Mutating a nanobody against a HigA antidote protein

The target is a HigA family addiction module antidote protein from Pseudomonadota: MHMHNPAHPGEILKDWLDDLDQTIAGFADRIDVSRTTMSKIINGHSRVTADVDLRLAAALGTTEGYWLRIQTQRDLWEAKQQARPNIQRLALAA

The starting nanobody, numbered sequentially rather than by an antibody scheme, is: QVQLVESGGGLVQAGGSLRLSCAASGSTSSIMTMGWYRQAPGKERELVAAISRKGRPTYYADSVKGRFTISRDNAKNTVYLQMNSLKPEDTAVYYCAARPFTSLDPYWGQGTQVTVSS

Predicted complex (target, then binder):
Amino acid sequence: MHMHNPAHPGEILKDWLDDLDQTIAGFADRIDVSRTTMSKIINGHSRVTADVDLRLAAALGTTEGYWLRIQTQRDLWEAKQQARPNIQRLALAA
Amino acid sequence: QVQLVESGGGLVQAGGSLRLSCAASGSTSSIMTMGWYRQAPGKERELVAAISRKGRPTYYADSVKGRFTISRDNAKNTVYLQMNSLKPEDTAVYYCAARPFTSLDPYWGQGTQVTVSS
């Protein structure tokens, strides 16, 4: 499925934390991530790493890879907004 | 397993209003965010509006701000999209989506057609 302008993982995470009555700082402390790192992820200035995804899964109960998949969908959409070179598909044996 | 059923679509004159409903059934306790997407022919599906589990709207597309209102009735597991001041550009299939914390893929409804004539 092709999505226009899919959300950044930080936007979704911020919405969830607000819904759960969690501050950014308090939640960062809960998952043992620096408050600066958490703020950067939420604002889209740092990527979600696999380590952070696993910490989020432990705290929120998300499926492992949940946040990484959201990030990948956004990354691919952003890359498609740029001009793309014409790359010839390799011939694959059956 | 969550199932989403949209209703309320149809044909309406420009300037008119429609109210879409999306009823969720099944394992609905895991749903965090619900939203409405739309897809016009030949275009990518786009997010129109989203609402948090507590019923706080969290997103509106710029093209619908001030005209559309998303709301949620958790007792009925139902999300609504009130669409006012409709324009021909709003013509699309509207899809309900639910994002659970337990599944990598959102759940999608079958879609409901909205057609706005000039």

All structures and effects described here come from computation, and none has been measured in an experiment.

1. Would ordering F101→H give us a better binder? Yes, the prediction is a better one. In the binder's CDR3 loop, F101 rests against target W16 and G61 and forms a backbone hydrogen bond with T63. Histidine keeps all of this and also reaches target T62, although binder P100 loses its hydrogen bond to target Y66. A smaller, more polar ring may suit this threonine-rich target loop. The variant becomes the parent sequence, the best design so far, on which further mutations are made.

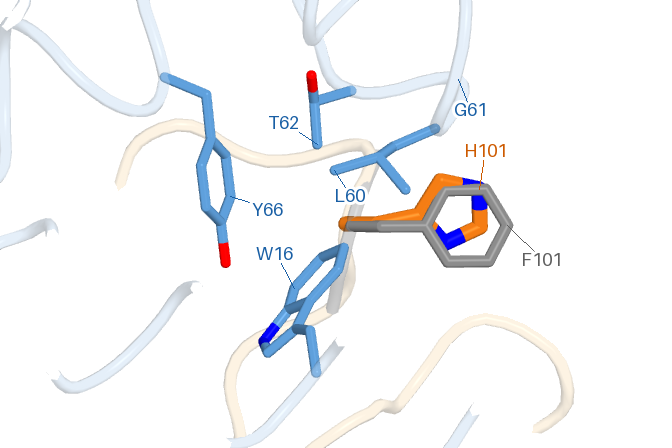
F101→H, with the old side chain in gray, the new one in orange, and target W16, L60, G61, T62 and Y66 in blue. In every panel, a dashed line is a polar contact in that particular model; the description keeps to bonds found in a majority of the models.

2. What is the expected effect of M32→L + L104→V? The pair is expected to diminish binding sharply. In the parent sequence, M32 in CDR1 leans on target W16, and L104 in CDR3 covers target T63, G65 and Y66. The variant cannot be placed reliably on the target. Both replacements are shorter and may fall short of their partners, but this round cannot separate their effects.

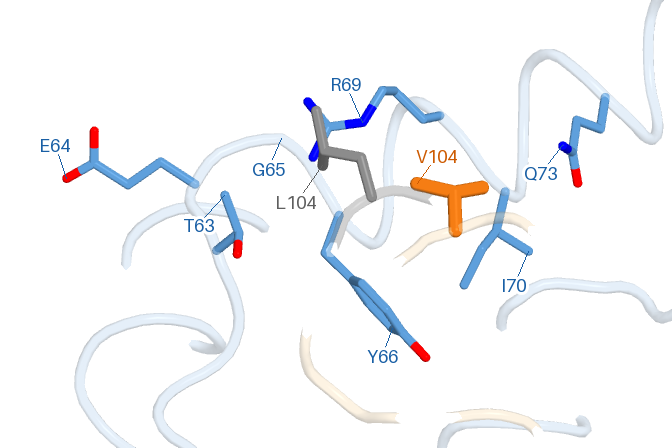
L104→V beside target T63, G65, Y66 and R69.

3. Is S103→I a gain, a loss or neutral for binding? A predicted loss. S103 in CDR3 only grazes target T63 and Y66, and with isoleucine no dependable complex emerges. Such light contacts explain little, though a greasy side chain that branches next to the backbone might disturb the loop's shape.

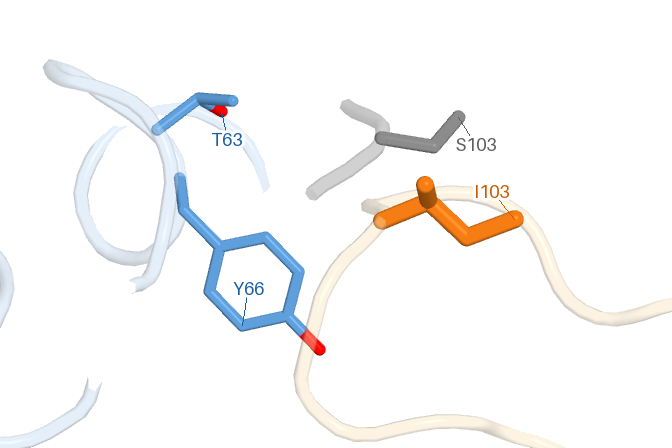
S103→I beside target T63 and Y66.

4. Does S103→K make this a weaker binder? No, predicted binding is about the same. Lysine skims target T63 and Y66 just as serine does. Binder P100 regains its hydrogen bond to target Y66, while binder H101 loses touch with target T62. There is evidently room for a long, flexible side chain, so size alone is unlikely to explain the isoleucine result. The parent sequence keeps S103.

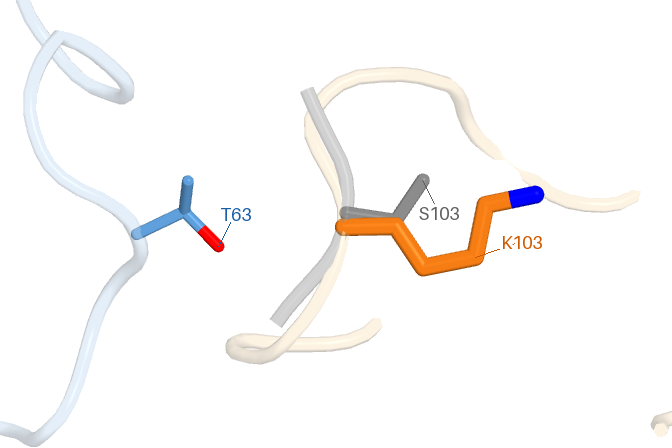
S103→K beside target T63.

5. Is binding worse or better with R99→G + S103→T? Much worse, by prediction. R99 in CDR3 lies against target Y66, while binder S103 sits at the fringe of the interface, and the variant has no trustworthy bound position. Glycine removes a side chain and may loosen the loop, while threonine branches as isoleucine does. Either could be responsible.

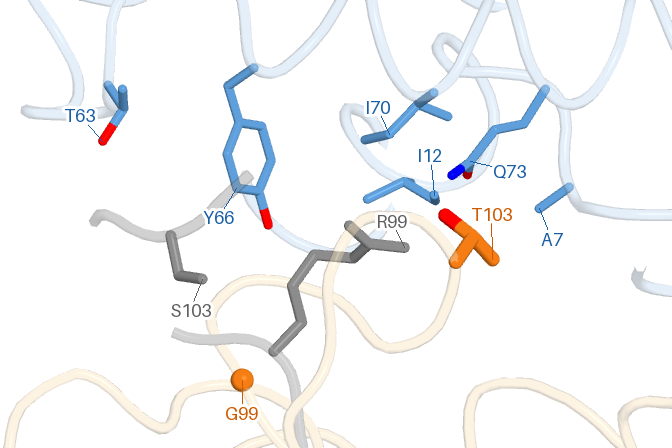
R99→G + S103→T laid onto the parent sequence's pose, with target I12, T63, Y66, I70 and Q73.

6. Would S52→D give us a better binder than we have now? No, it is predicted to give a far worse one. S52 in CDR2 hydrogen-bonds to target D19, and with aspartate there the binding arrangement becomes uncertain. Repulsion is the likely cause, since the mutation puts a negative charge beside an acidic target helix carrying D15, D18 and D19.

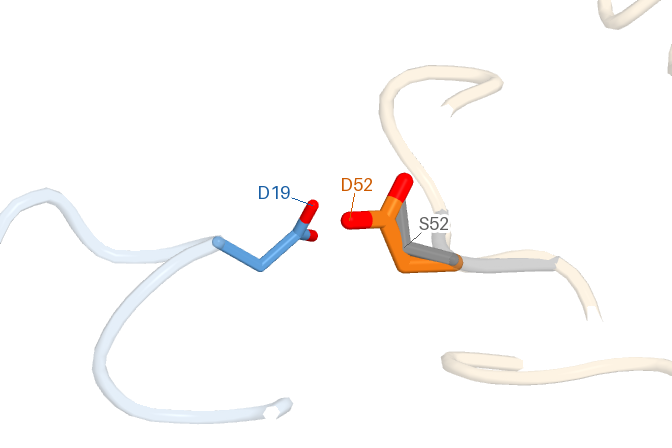
S52→D laid onto the parent sequence's pose, with target D19.

7. What should we expect P106→Y to do to binding? It is expected to weaken it greatly. P106 in CDR3 has no lasting contact with the target, yet the tyrosine variant yields no convincing complex. The contacts do not explain this. Proline restricts the backbone, so it may help hold neighboring binder residues L104 and D105 in place.

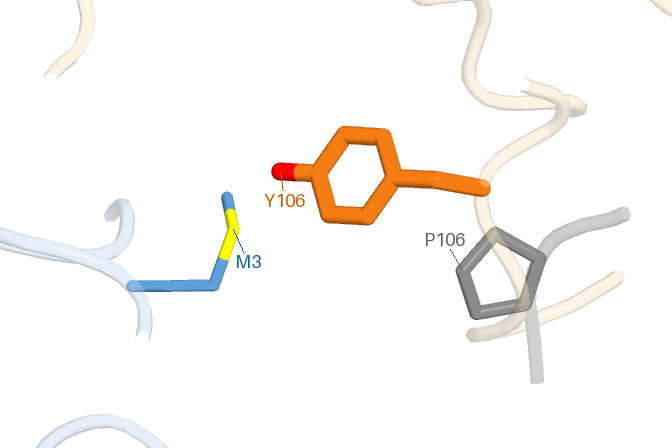
P106→Y with target M3.

8. Does R56→P + T58→K count as a gain, a loss or neutral? A large predicted loss. Both positions are in CDR2, where R56 brushes target D18 and T58 sits against target D15. Lysine might seem a good match for these acids, but the variant cannot be positioned with confidence. Proline could distort the loop, or lysine could be too long for the space that threonine fills.

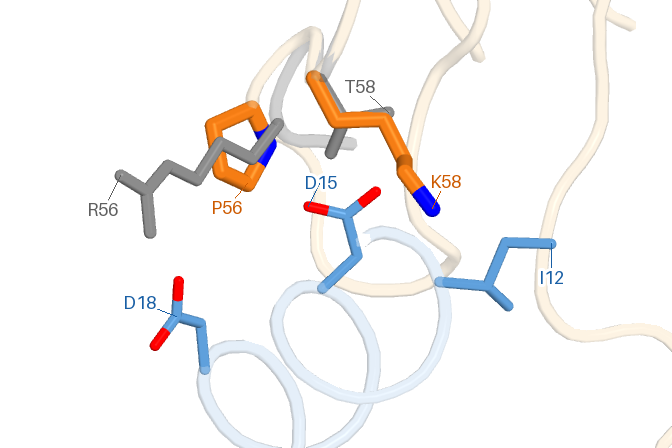
R56→P + T58→K laid onto the parent sequence's pose, with target I12, D15 and D18.

9. Does K54→Q + T102→I weaken the binder? Yes, modelled binding is far weaker. K54 in CDR2 forms a salt bridge with target D21, and both touches and hydrogen-bonds to D19. T102 in CDR3 bonds through its backbone to target T63. The variant's contacts are too uncertain to read. Glutamine gives up the positive charge and isoleucine may shift CDR3, but their shares of the loss are unknown.

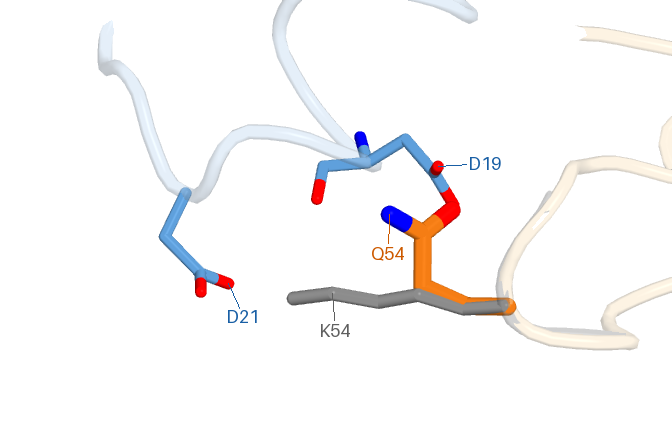
K54→Q laid onto the parent sequence's pose, with target D19 and D21.

10. Is binding worse or better with R99→K? Far worse in the prediction. Lysine keeps the charge, but the contact between binder R99 and target Y66 gives way to a poorly defined complex. Charge alone therefore seems insufficient. Arginine's longer reach and flat guanidinium group, which sits well against aromatic rings, may be what matters.

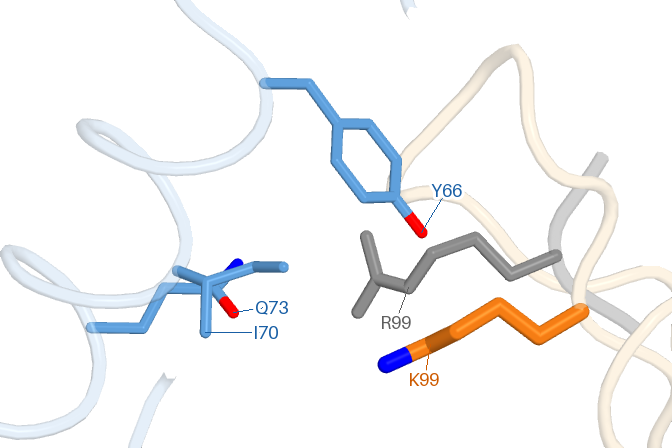
R99→K with target Y66, I70 and Q73.

11. Would ordering K54→N get us a better binder? No, the computed result is a much worse one. This time binder K54 changes alone, and again no reliable bound structure appears. Asparagine is short and neutral, so it cannot replace the salt bridge to target D21. Together with round 9, this suggests that the acidic patch favors a positive charge here.

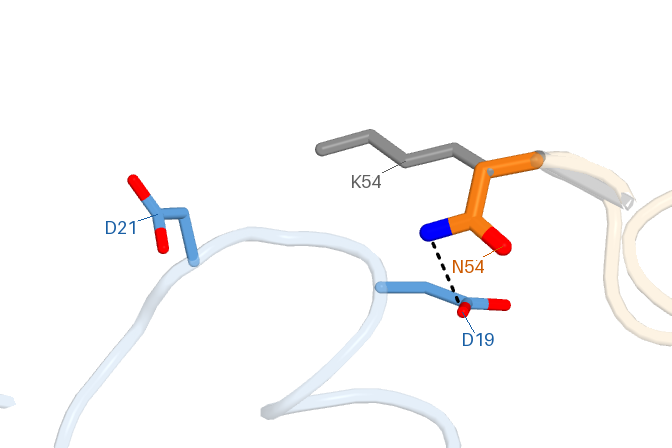
K54→N with target D19 and D21.

12. What is the expected effect of R99→S + T102→D? It is expected to diminish binding. The parent sequence uses R99 against target Y66 and the T102 backbone against target T63, whereas the variant's placement is unresolved. Losing arginine is a plausible cause, though aspartate is not tested alone. The contacts do not show why the drop is milder than with R99→K.

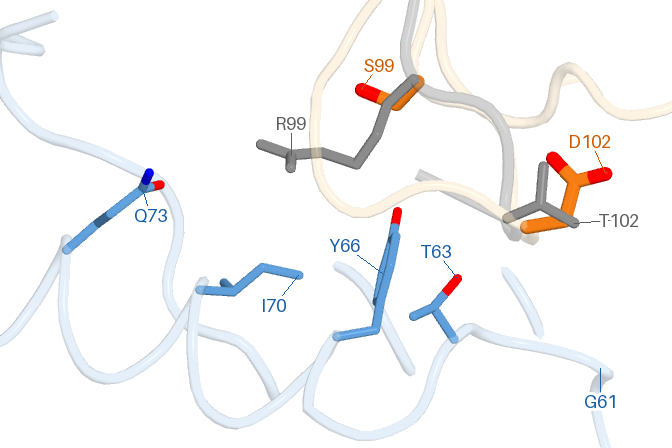
R99→S + T102→D with target G61, T63, Y66, I70 and Q73.

13. Should L104→M be called a gain, a loss or neutral? A loss, as modelled. Binder L104 fits against target T63, G65 and Y66, and methionine leaves no clear fit to inspect. Both side chains are hydrophobic and similar in size, so this patch may prefer leucine's branched shape to a more flexible chain.

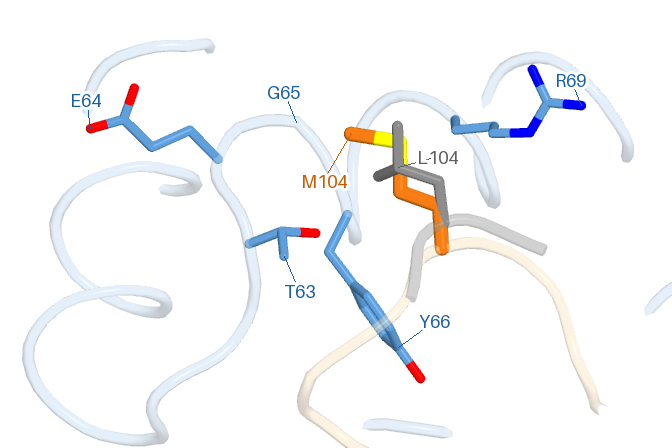
L104→M beside target T63, G65, Y66 and R69.

14. Does D105→L make the nanobody a weaker binder? Yes, it is predicted to be weaker. D105 in CDR3 forms a salt bridge with target R69, and how the leucine variant sits is uncertain. Replacing the acid with a hydrocarbon probably leaves that arginine without its partner. The parent sequence still carries only F101→H.

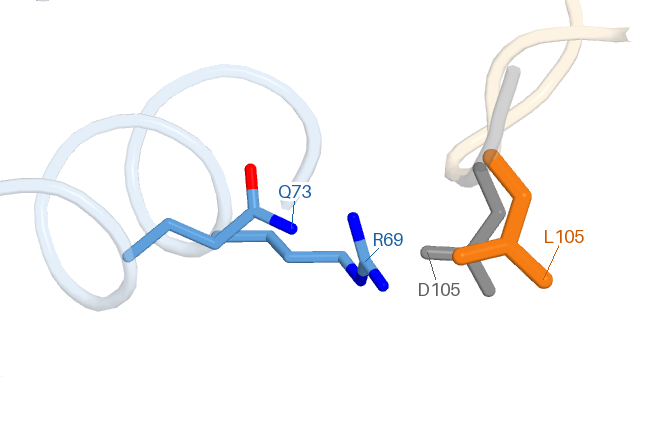
D105→L with target R69 and Q73.

15. Is binding worse or better with S52→I? Much better, by prediction. Binder S52 offers a hydrogen bond to target D19, whereas isoleucine lies across D15, D18 and D19. Binder T33 picks up a hydrogen bond to target W16, and binder R53 now touches target D19 and bonds to it through its backbone. In exchange, binder K54 loses its bond to the D19 backbone, and binder H101 loses its contact with target T62 and its backbone bond with T63. Even an acidic helix exposes carbon atoms, and covering them seems worth more than serine's hydrogen bond. S52→I joins F101→H in the parent sequence.

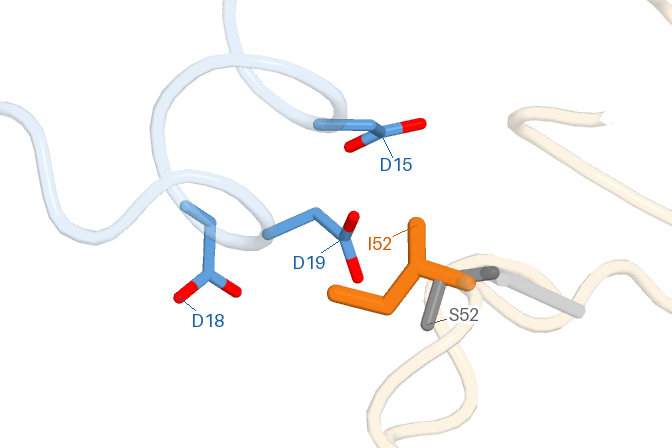
S52→I beside target D15, D18 and D19.

16. Would P100→A + H101→L give us a better binder than we have now? Yes, a better one is predicted. In CDR3, A100 keeps the backbone hydrogen bond to target Y66 that P100 makes in the current parent sequence. H101 touches only target W16, while L101 also reaches T62 and restores the backbone bond with T63. Binder L104 and D105 settle against target G65 and R69 respectively, though binder I52 lets go of target D18 and binder T58 loses a hydrogen bond to target D15. Leucine may fit better, or alanine may let the loop adjust, but neither is tested alone. Both are kept.

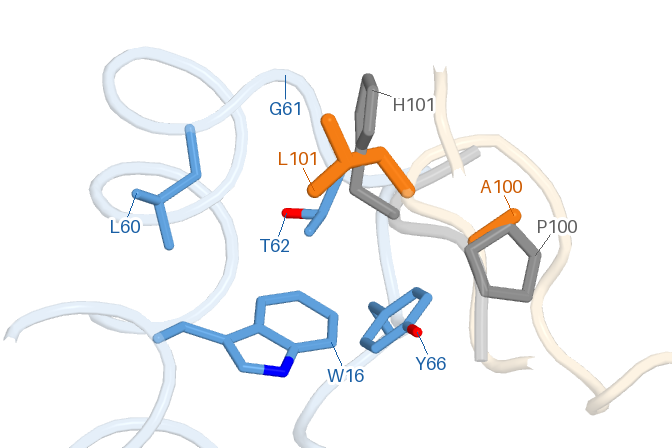
P100→A + H101→L with target W16, L60, G61, T62 and Y66.

The best design overall carries S52→I + P100→A + F101→L and is predicted to bind far better than the starting nanobody, with a confidently modelled interface: QVQLVESGGGLVQAGGSLRLSCAASGSTSSIMTMGWYRQAPGKERELVAAIIRKGRPTYYADSVKGRFTISRDNAKNTVYLQMNSLKPEDTAVYYCAARALTSLDPYWGQGTQVTVSS

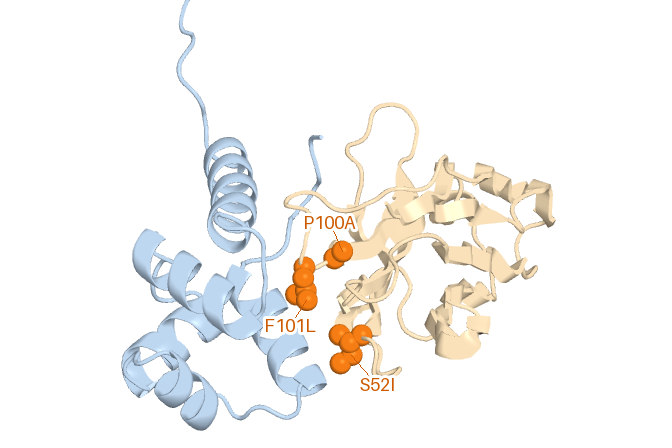
The whole final complex, with the target in pale blue, the binder in pale orange and the side chains that differ from the start as orange spheres.

So what does this target want from a binder? Along its acidic stretch from D15 to D21, the predictions favor a CDR2 that combines hydrophobic packing with positive charge. That means isoleucine at binder position 52, against target D19, and lysine at 54, pairing with target D18 and D21. Binder R53 and R56 add salt bridges in the final model.

Around target W16 and the stretch from T62 to I70, the predictions favor a closely fitted CDR3. It has arginine at 99, which ends up against target I12, W16 and I70, along with alanine and leucine together at 100 and 101, leucine at 104, and aspartate at 105 to meet target R69. The loop's backbone bonds to target T63 and Y66. Binder M32 and T33 also engage target W16, and framework residues, never mutated here, hold the target's N-terminus.

The predictions argue against an acid at binder position 52, removing the charge at 54 or 105, and isoleucine at 103. They also discourage seemingly mild swaps such as R99→K and L104→M, and they favor keeping P106, even though it makes no steady contact with the target.